A nanobody against a DUF7832 domain-containing protein

The starting design is a nanobody that sits against helices, loops and a short strand of its target, a DUF7832 domain-containing protein from Neisseriaceae.

Target sequence: MYDNIRFHLDEEYPEGLPSENAATHIGMYWIWAAQTGLANPVWQTAPESAEDFANMLKGRTSGRRFLLKHMDGALTPDDFTEQGRQFTSYYYDDEEDGYGAFLEDYVRTLDTPSLGGFYHVPNTPETYKRLKPVFQAAFEQWKNNLESPVGEQP

Starting nanobody: DVQLVESGGGLVQAGGSLRLSCAASGFTLSDYANYWGRQAPGKGREWVSGISRKGGDTYYASSVKGRFTISRDNAKNTLYLQMNNLKPEDTALYYCATLMGSTSSPGSITFYWGQGTQVTVSS

Folding the sequences together gives this model.
């Protein structure tokens, strides 16, 4: 399991903030991964999710909305292709041997302290527009590192 | 116990300099992103500067860019803020903070804050 909205909804979660704000960062990553071809194809073909998934890919609805409606607020390995799992483990997962740069990129790009905290990010297309090139750059760099075998230095 | 202790504040004339320190104990600063924030009397908290856990990226509020420099000494487990060309509007209680938590286990992603050190810039 890479993330779950329920992990964030504890006594330290900001008082008075809507609970869905705990999923904004998850949804921003999810829509990017889906638009990049890293989502499990089942989301496109399953009758209960296919129309909503298509609308999310077109930017008509948010990744957070899809995550909450169809994914029980969670990101799991089964939600991704094999390449999606490899990159998500590397970039998103911050507790293992992975790089874990996602949280730092999210906080830095959006200046979340200036918004009042990590969970105060607005779930808007403008937020996603700022994050998308950052996630894409991380993905391209990761792919380039796979093509540059260990031990080859300038 | 996790602890962040700021020091180096004081009274200084406009145009002067101060160096703030934030000594961390109970955890390793370089495992997390670290920040300086400030709060002027009667105002909300404002973020001043940040440094990534890898140390390669630094951030500054537009009001301090070019005047303040964040750095971290990993051997001393200490975060610094060098403040040059200080202005009366820089008067505030300065806090260091660390972004803590994880996506893959229970617990809010939250900032752990120090107690703060007062900086007062006189005209």
């Amino acid at each position: 399991m890479y993330d779950n909205i329920r992990f964030h909804l504890d006594e330290e979660y900001p008082e008075g903030l809507p609970s869905e704000n705990a999923a904004t960062h998850i949804g921003m990553y999810w829509i990017w991964a889906a638009q990049t071809g890293l989502a499990n194809p089942v989301w496109q073909t399953a009758p209960e999710s296919a129309e909503d998934f298509a609308n999310m890919l077109k930017g008509r609805t948010s990744g957070r909305r899809f995550l909450l409606k169809h994914m029980d607020g969670a990101l799991t390995p089964d939600d991704f292709t094999e390449q999606g799992r490899q990159f998500t483990s590397y970039y998103y997962d911050d507790e293992e041997d992975g790089y874990g740069a996602f949280l730092e990129d999210y906080v830095r790009t959006l200046d979340t302290p200036s918004l009042g905290g990590f969970y105060h990010v607005p779930n808007t297309p403008e937020t996603y527009k700022r994050l998308k090139p950052v996630f894409q750059a991380a993905f391209e760099q990761w792919k380039n590192n796979l093509e540059s075998p260990v031990g080859e230095q300038p | 116990d996790v602890q962040l202790v700021e020091s180096g504040g004081g009274l200084v004339q406009a145009g002067g300099s101060l160096r703030l320190s934030c000594a961390a104990s109970g955890f390793t600063l370089s495992d997390y992103a670290n920040y300086w924030g400030r709060q002027a009397p009667g105002k909300g908290r404002e973020w001043v500067s940040g440094i990534s856990r890898k140390g390669g990226d630094t951030y500054y509020a537009s009001s301090v860019k070019g005047r303040f420099t964040i750095s971290r000494d990993n051997a001393k487990n200490t975060l610094y803020l060098q403040m040059n060309n200080l202005k009366p509007e820089d008067t505030a209680l300065y806090y260091c903070a660390t972004l803590m938590g994880s996506t893959s286990s229970p617990g809010s992603i939250t900032f752990y804050w120090g107690q703060g050190t007062q900086v007062t810039v006189s005209s």

Numbering runs sequentially along each chain and follows no antibody scheme. Every structure and every effect on binding comes from computation, not experiment.

In the binder's CDR3 loop, T103 hydrogen-bonds to the backbone of target Y2, P106 and G107 meet target F7, and I109 rests against target H8 and F118. In CDR2, R53 forms a salt bridge with target E104. Binder Y35 and L99 cover target V107, while binder W47 and F111 lie against target P113. Each variant is compared with the baseline, the best design so far.

Computed against the starting design, Y35->Q is strongly negative for binding. The tyrosine ring lies on target V107, and with glutamine in its place the binder cannot be positioned reliably. A flexible, polar amide may be a poor substitute for a ring beside this nonpolar residue. The mutation is dropped.

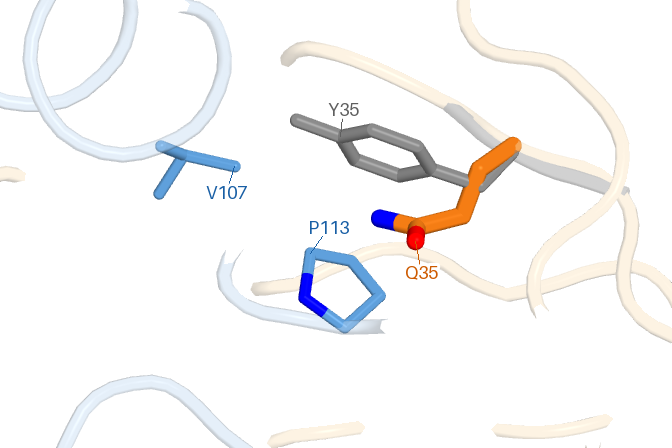
Y35->Q is overlaid on the earlier pose near target V107 and P113, with the old side chain gray, the new one orange and target residues blue. Only one of the repeated predictions is pictured each time, with dashes for its possible hydrogen bonds; the description keeps to bonds found in a majority of the models.

S102->N is predicted to make the nanobody a tighter binder than the baseline. Serine only grazes target H8, and asparagine has no lasting contact, so the local contacts do not explain the gain. Elsewhere, binder W47 comes to rest on target D111. This variant becomes the baseline.

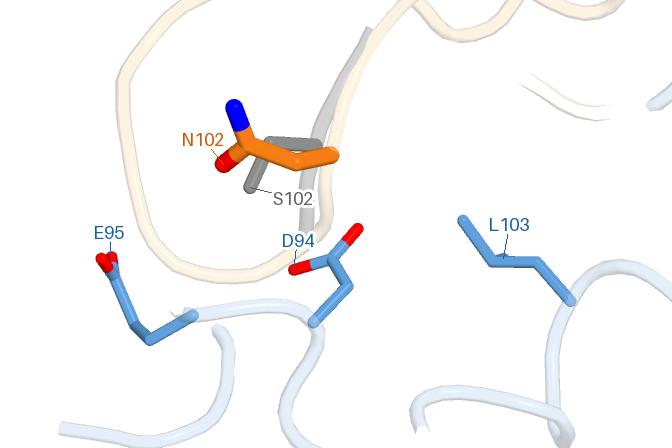
S102->N is shown with target D94, E95 and L103.

As a result of R53->K/L99->H/P106->A, predicted affinity decreases sharply. In the baseline, the backbone of binder R53 bonds to target E104, L99 covers target L103 and V107, and P106 lies on target F7. The variant has no dependable pose and is set aside. Poorer nonpolar packing is plausible, but no single mutation can be blamed.

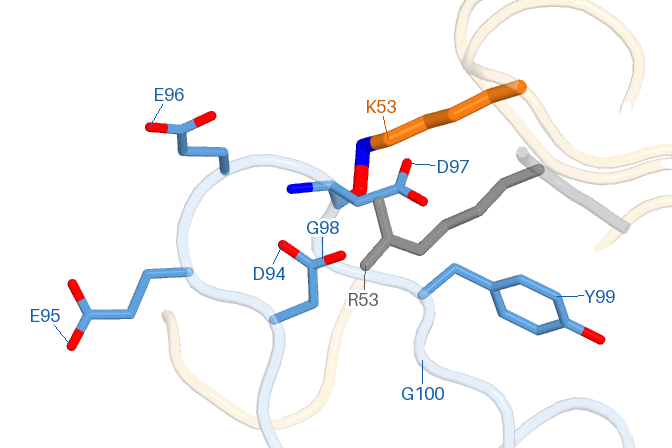
R53->K is shown beside the target stretch from D94 to G100.

K54->L/G107->Y/I109->T is computed to be strongly negative for binding, and the baseline stays. Binder K54 has no stable contact to lose, but G107 pairs backbone to backbone with target F7, and I109 packs against target H8 and F118. The variant's placement is uncertain. Tyrosine may crowd the backbone pairing, and threonine offers less nonpolar surface than isoleucine.

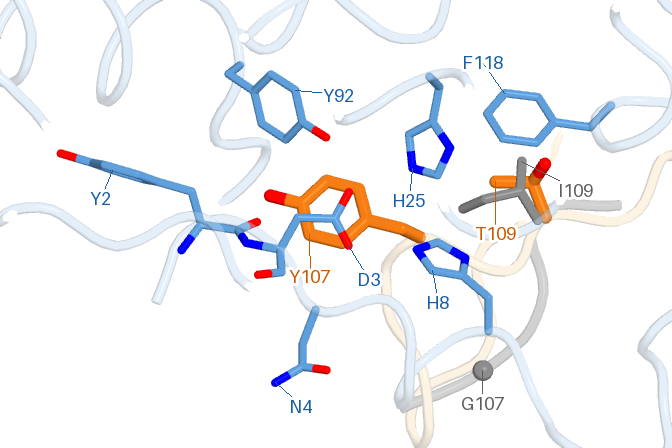
G107->Y/I109->T is overlaid on the earlier pose near target Y2, H8, Y92 and F118.

T103->V/G107->K/I109->W is expected to make a far looser binder, and it is not kept. No trustworthy pose emerges. All three sites normally hydrogen-bond to the target: valine lacks the hydroxyl that binder T103 offers to target Y2, while lysine and tryptophan may be too large for their sites.

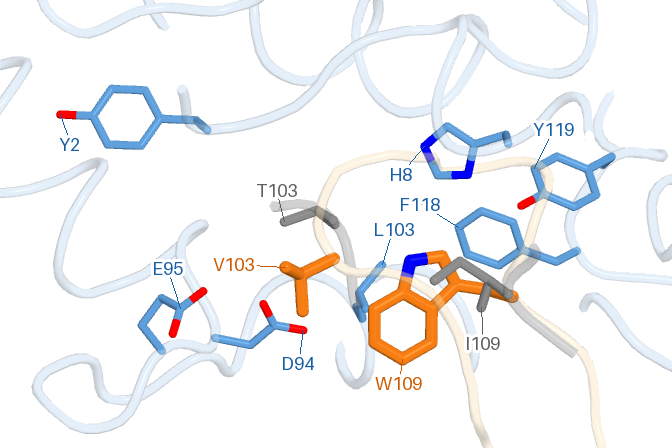
T103->V/I109->W is overlaid on the earlier pose near target Y2, H8, L103 and F118.

With G55->R/N102->S/S105->R, predicted affinity increases. Three binder positions that had little or no contact now engage. R55 hydrogen-bonds to target Y90 and lies on target Y99, the restored S102 bonds to target D94 and E95, and R105 forms a salt bridge with that same E95. Positive charge and hydrogen-bond donors plausibly suit this acidic loop, though the credit cannot be divided. All three mutations are carried forward.

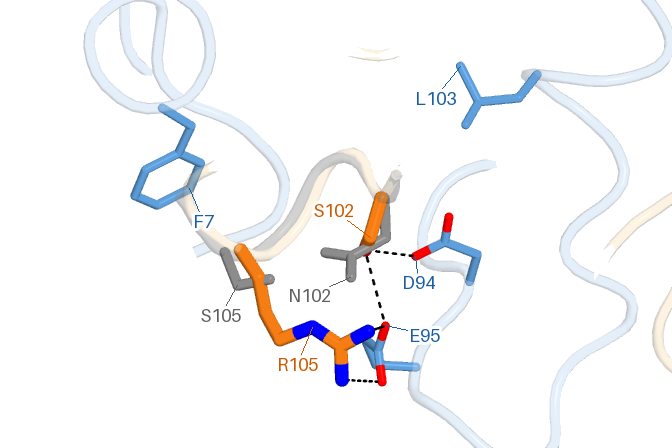
N102->S/S105->R is shown with target F7, D94, E95 and L103.

Computed against this new baseline, Y35->R/K54->L/P106->L is strongly negative for binding. Beforehand, binder Y35 brushes target E104, K54 bonds to the backbone of target E96, and P106 rests on target F7. The variant cannot be placed with confidence and is discarded. Losing the aromatic ring, the hydrogen bond or proline's rigidity could each contribute.

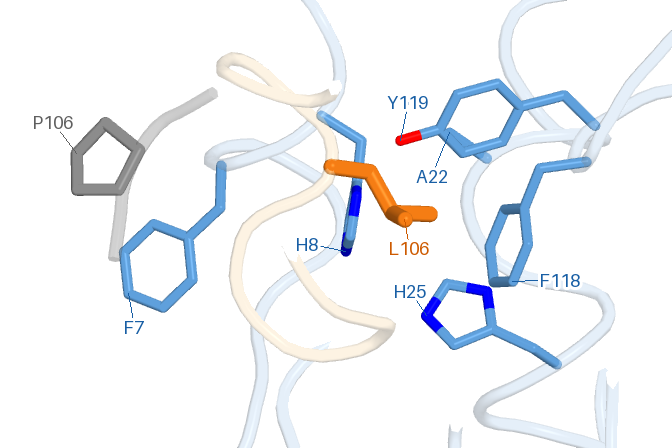
P106->L is overlaid on the earlier pose near target F7, H8, F118 and Y119.

I109->P is predicted to give a much looser binder. Proline still touches target L103 and F118, but loses the packing on target H8 and the backbone hydrogen bond to target Y119. Its lack of a backbone NH could explain that broken bond. Binder T103 also loses its hold on target Y2 and D3, suggesting a disturbance along the loop. Isoleucine stays.

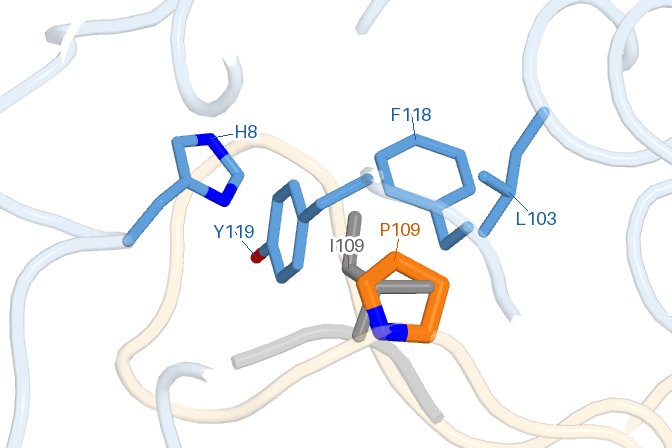
I109->P is shown with target H8, L103, F118 and Y119.

As a result of S108->P, modelled affinity increases. Proline gives up serine's hydrogen bonds to target H8, D10 and Y13 but keeps the packing on target E12 and Y119. Binder W47 meanwhile trades target D111 and P113 for target R108. The contacts alone do not explain the gain; proline may stiffen the loop in a suitable shape. This variant becomes the baseline.

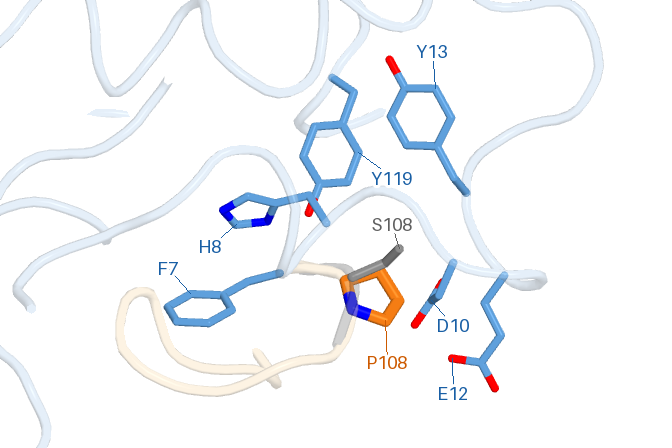
S108->P is shown with target H8, D10, E12, Y13 and Y119.

The computed effect of T103->G/P106->E/I109->V on binding is strongly negative. Glycine removes the side chain that fits against target D3, Y92 and L103, glutamate puts a charge where proline met target F7, and valine shortens the reach toward target H8 and F118. Without a reliable pose, these remain possible causes only. The baseline is unchanged.

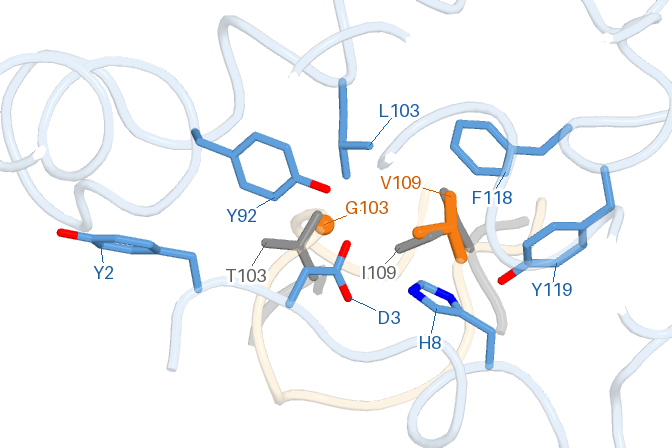
T103->G/I109->V is shown with target D3, H8, Y92, L103 and F118.

S52->R/L99->D/P108->A is expected to bind far more loosely, and it is set aside. In the baseline, binder S52 skims target E104, L99 covers target L103 and V107, and P108 meets target E12 and Y119. The variant settles into no convincing pose. Aspartate beside a nonpolar patch is one suspect, and arginine's bulk is another.

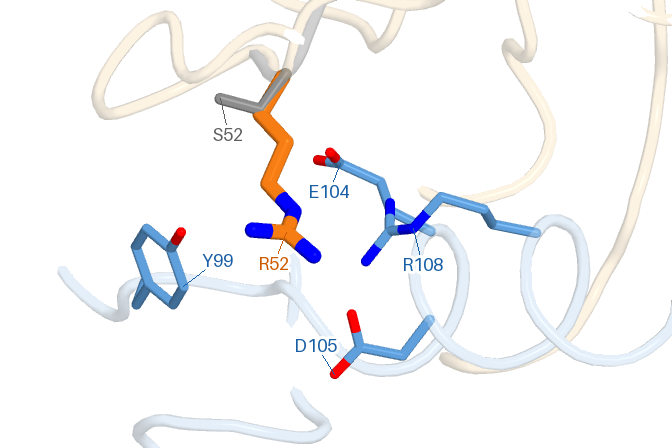
S52->R is overlaid on the earlier pose near target Y99, E104, D105 and R108.

After R53->D/Y59->F/R105->L, predicted affinity roughly holds. Binder position 53 loses target D94 and E104, and position 105 loses its salt bridge, while F59 lies on target R108 as tyrosine did. The pose shifts, and binder A33, R45 and W47 gain hydrogen bonds to target Y99, S114 and V107, respectively. These may offset the losses, but the baseline is retained.

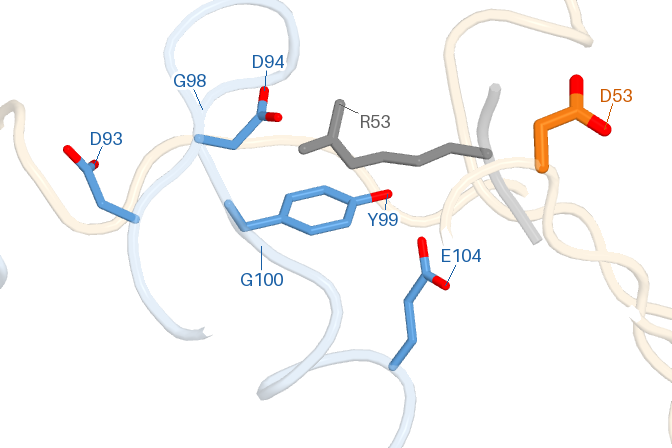
R53->D is shown with target D93, D94, Y99 and E104.

Computed against the baseline, Y35->N/G107->R/I109->L is strongly negative for binding. Binder Y35 only brushes the target at this stage, whereas G107 and I109 bond to target F7 and Y119. The variant has no credible placement and is dropped. Every replacement of G107 so far accompanies a large loss, hinting that it has little room, but none tests it alone.

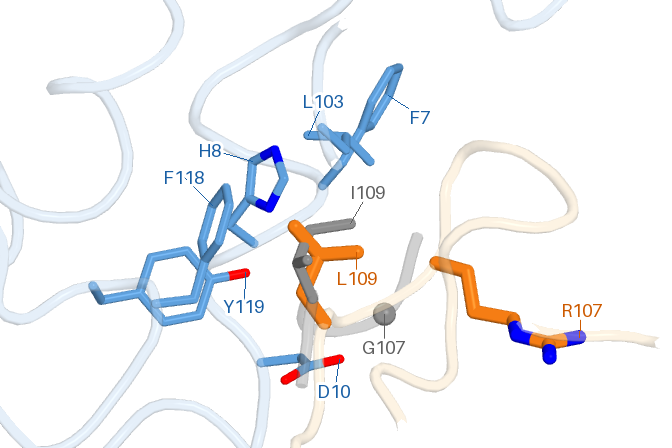
G107->R/I109->L is shown with target F7, H8, L103, F118 and Y119.

S104->Y/R105->Y/P108->Y is predicted to make a much looser binder. The tyrosines replace a serine in light contact with the target, the arginine paired with target E95, and the proline against target E12 and Y119. So many large rings may overfill the site, although the pose is too uncertain to tell. None is kept.

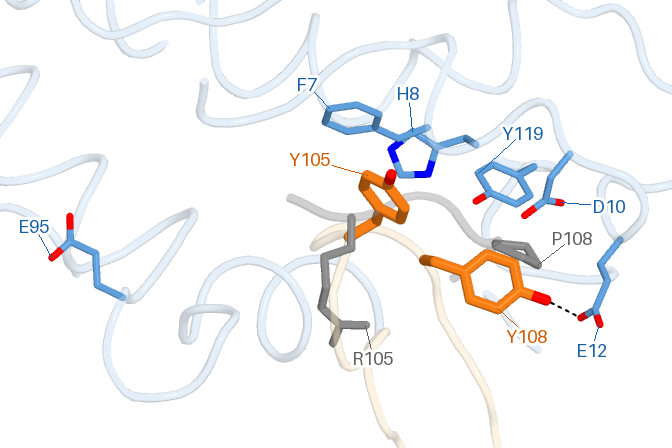
R105->Y/P108->Y is shown with target F7, E12, E95 and Y119.

As a result of T103->H, computed affinity decreases greatly. Histidine keeps the bond to target Y2 and the packing on target D3 and Y92. It adds a bond to the target Y92 backbone and contact with target D93, but leaves target L103. Added contacts need not mean a better fit, and this site seems to prefer the compact threonine, which stays.

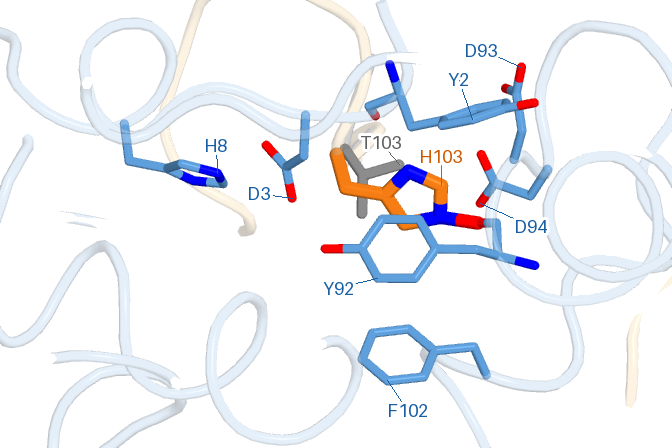
T103->H is shown with target Y2, D3, Y92 and D93.

S52->N is computed to be strongly negative for binding. Serine lightly touches target E104, whereas asparagine leans on target Y99, as does binder D57. Neighbouring binder R53 loses its backbone bond to target E104, suggesting that the larger side chain displaces CDR2. Serine is retained.

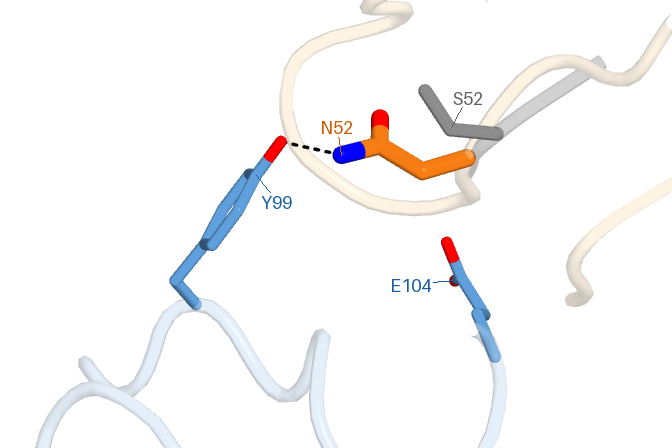
S52->N is shown with target Y99 and E104.

The best design overall carries G55->R/S105->R/S108->P, with position 102 back at its original serine. It is predicted to bind far better than the starting design, and its modelled interface is moderately confident.

Final nanobody: DVQLVESGGGLVQAGGSLRLSCAASGFTLSDYANYWGRQAPGKGREWVSGISRKRGDTYYASSVKGRFTISRDNAKNTLYLQMNNLKPEDTALYYCATLMGSTSRPGPITFYWGQGTQVTVSS

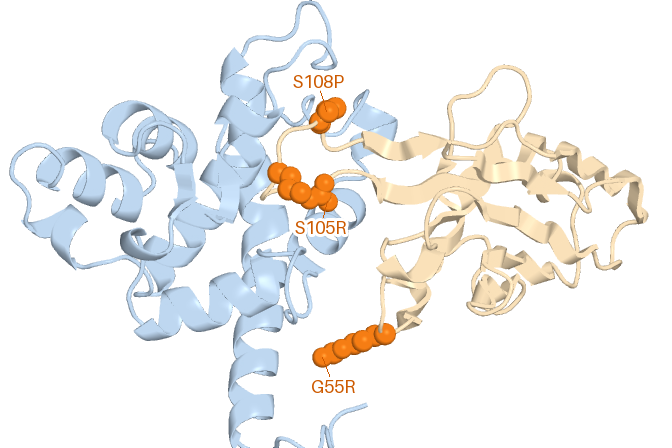
The final complex is shown with the target pale blue, the binder pale orange and the side chains that differ from the start as orange spheres.

The predictions favor a binder whose CDR3 fits the target closely. Single mutations support a compact threonine at binder position 103, beside target Y2, Y92 and L103, and a nonpolar isoleucine at 109, with its backbone free to bond to target Y119. They also support tyrosine at 35, a small serine at 52 and proline at 108. Evidence from grouped mutations is less direct, but favors keeping binder P106 and G107 against target F7, and binder L99 on target L103 and V107.

Around the target's acidic loop, the predictions favor binder R55, S102 and R105 as a set, although a shifted pose can do without the R105 salt bridge. They argue against glutamine at binder position 35, asparagine at 52, histidine at 103 and proline at 109, and more tentatively against bulk at 107 or polar side chains at 99.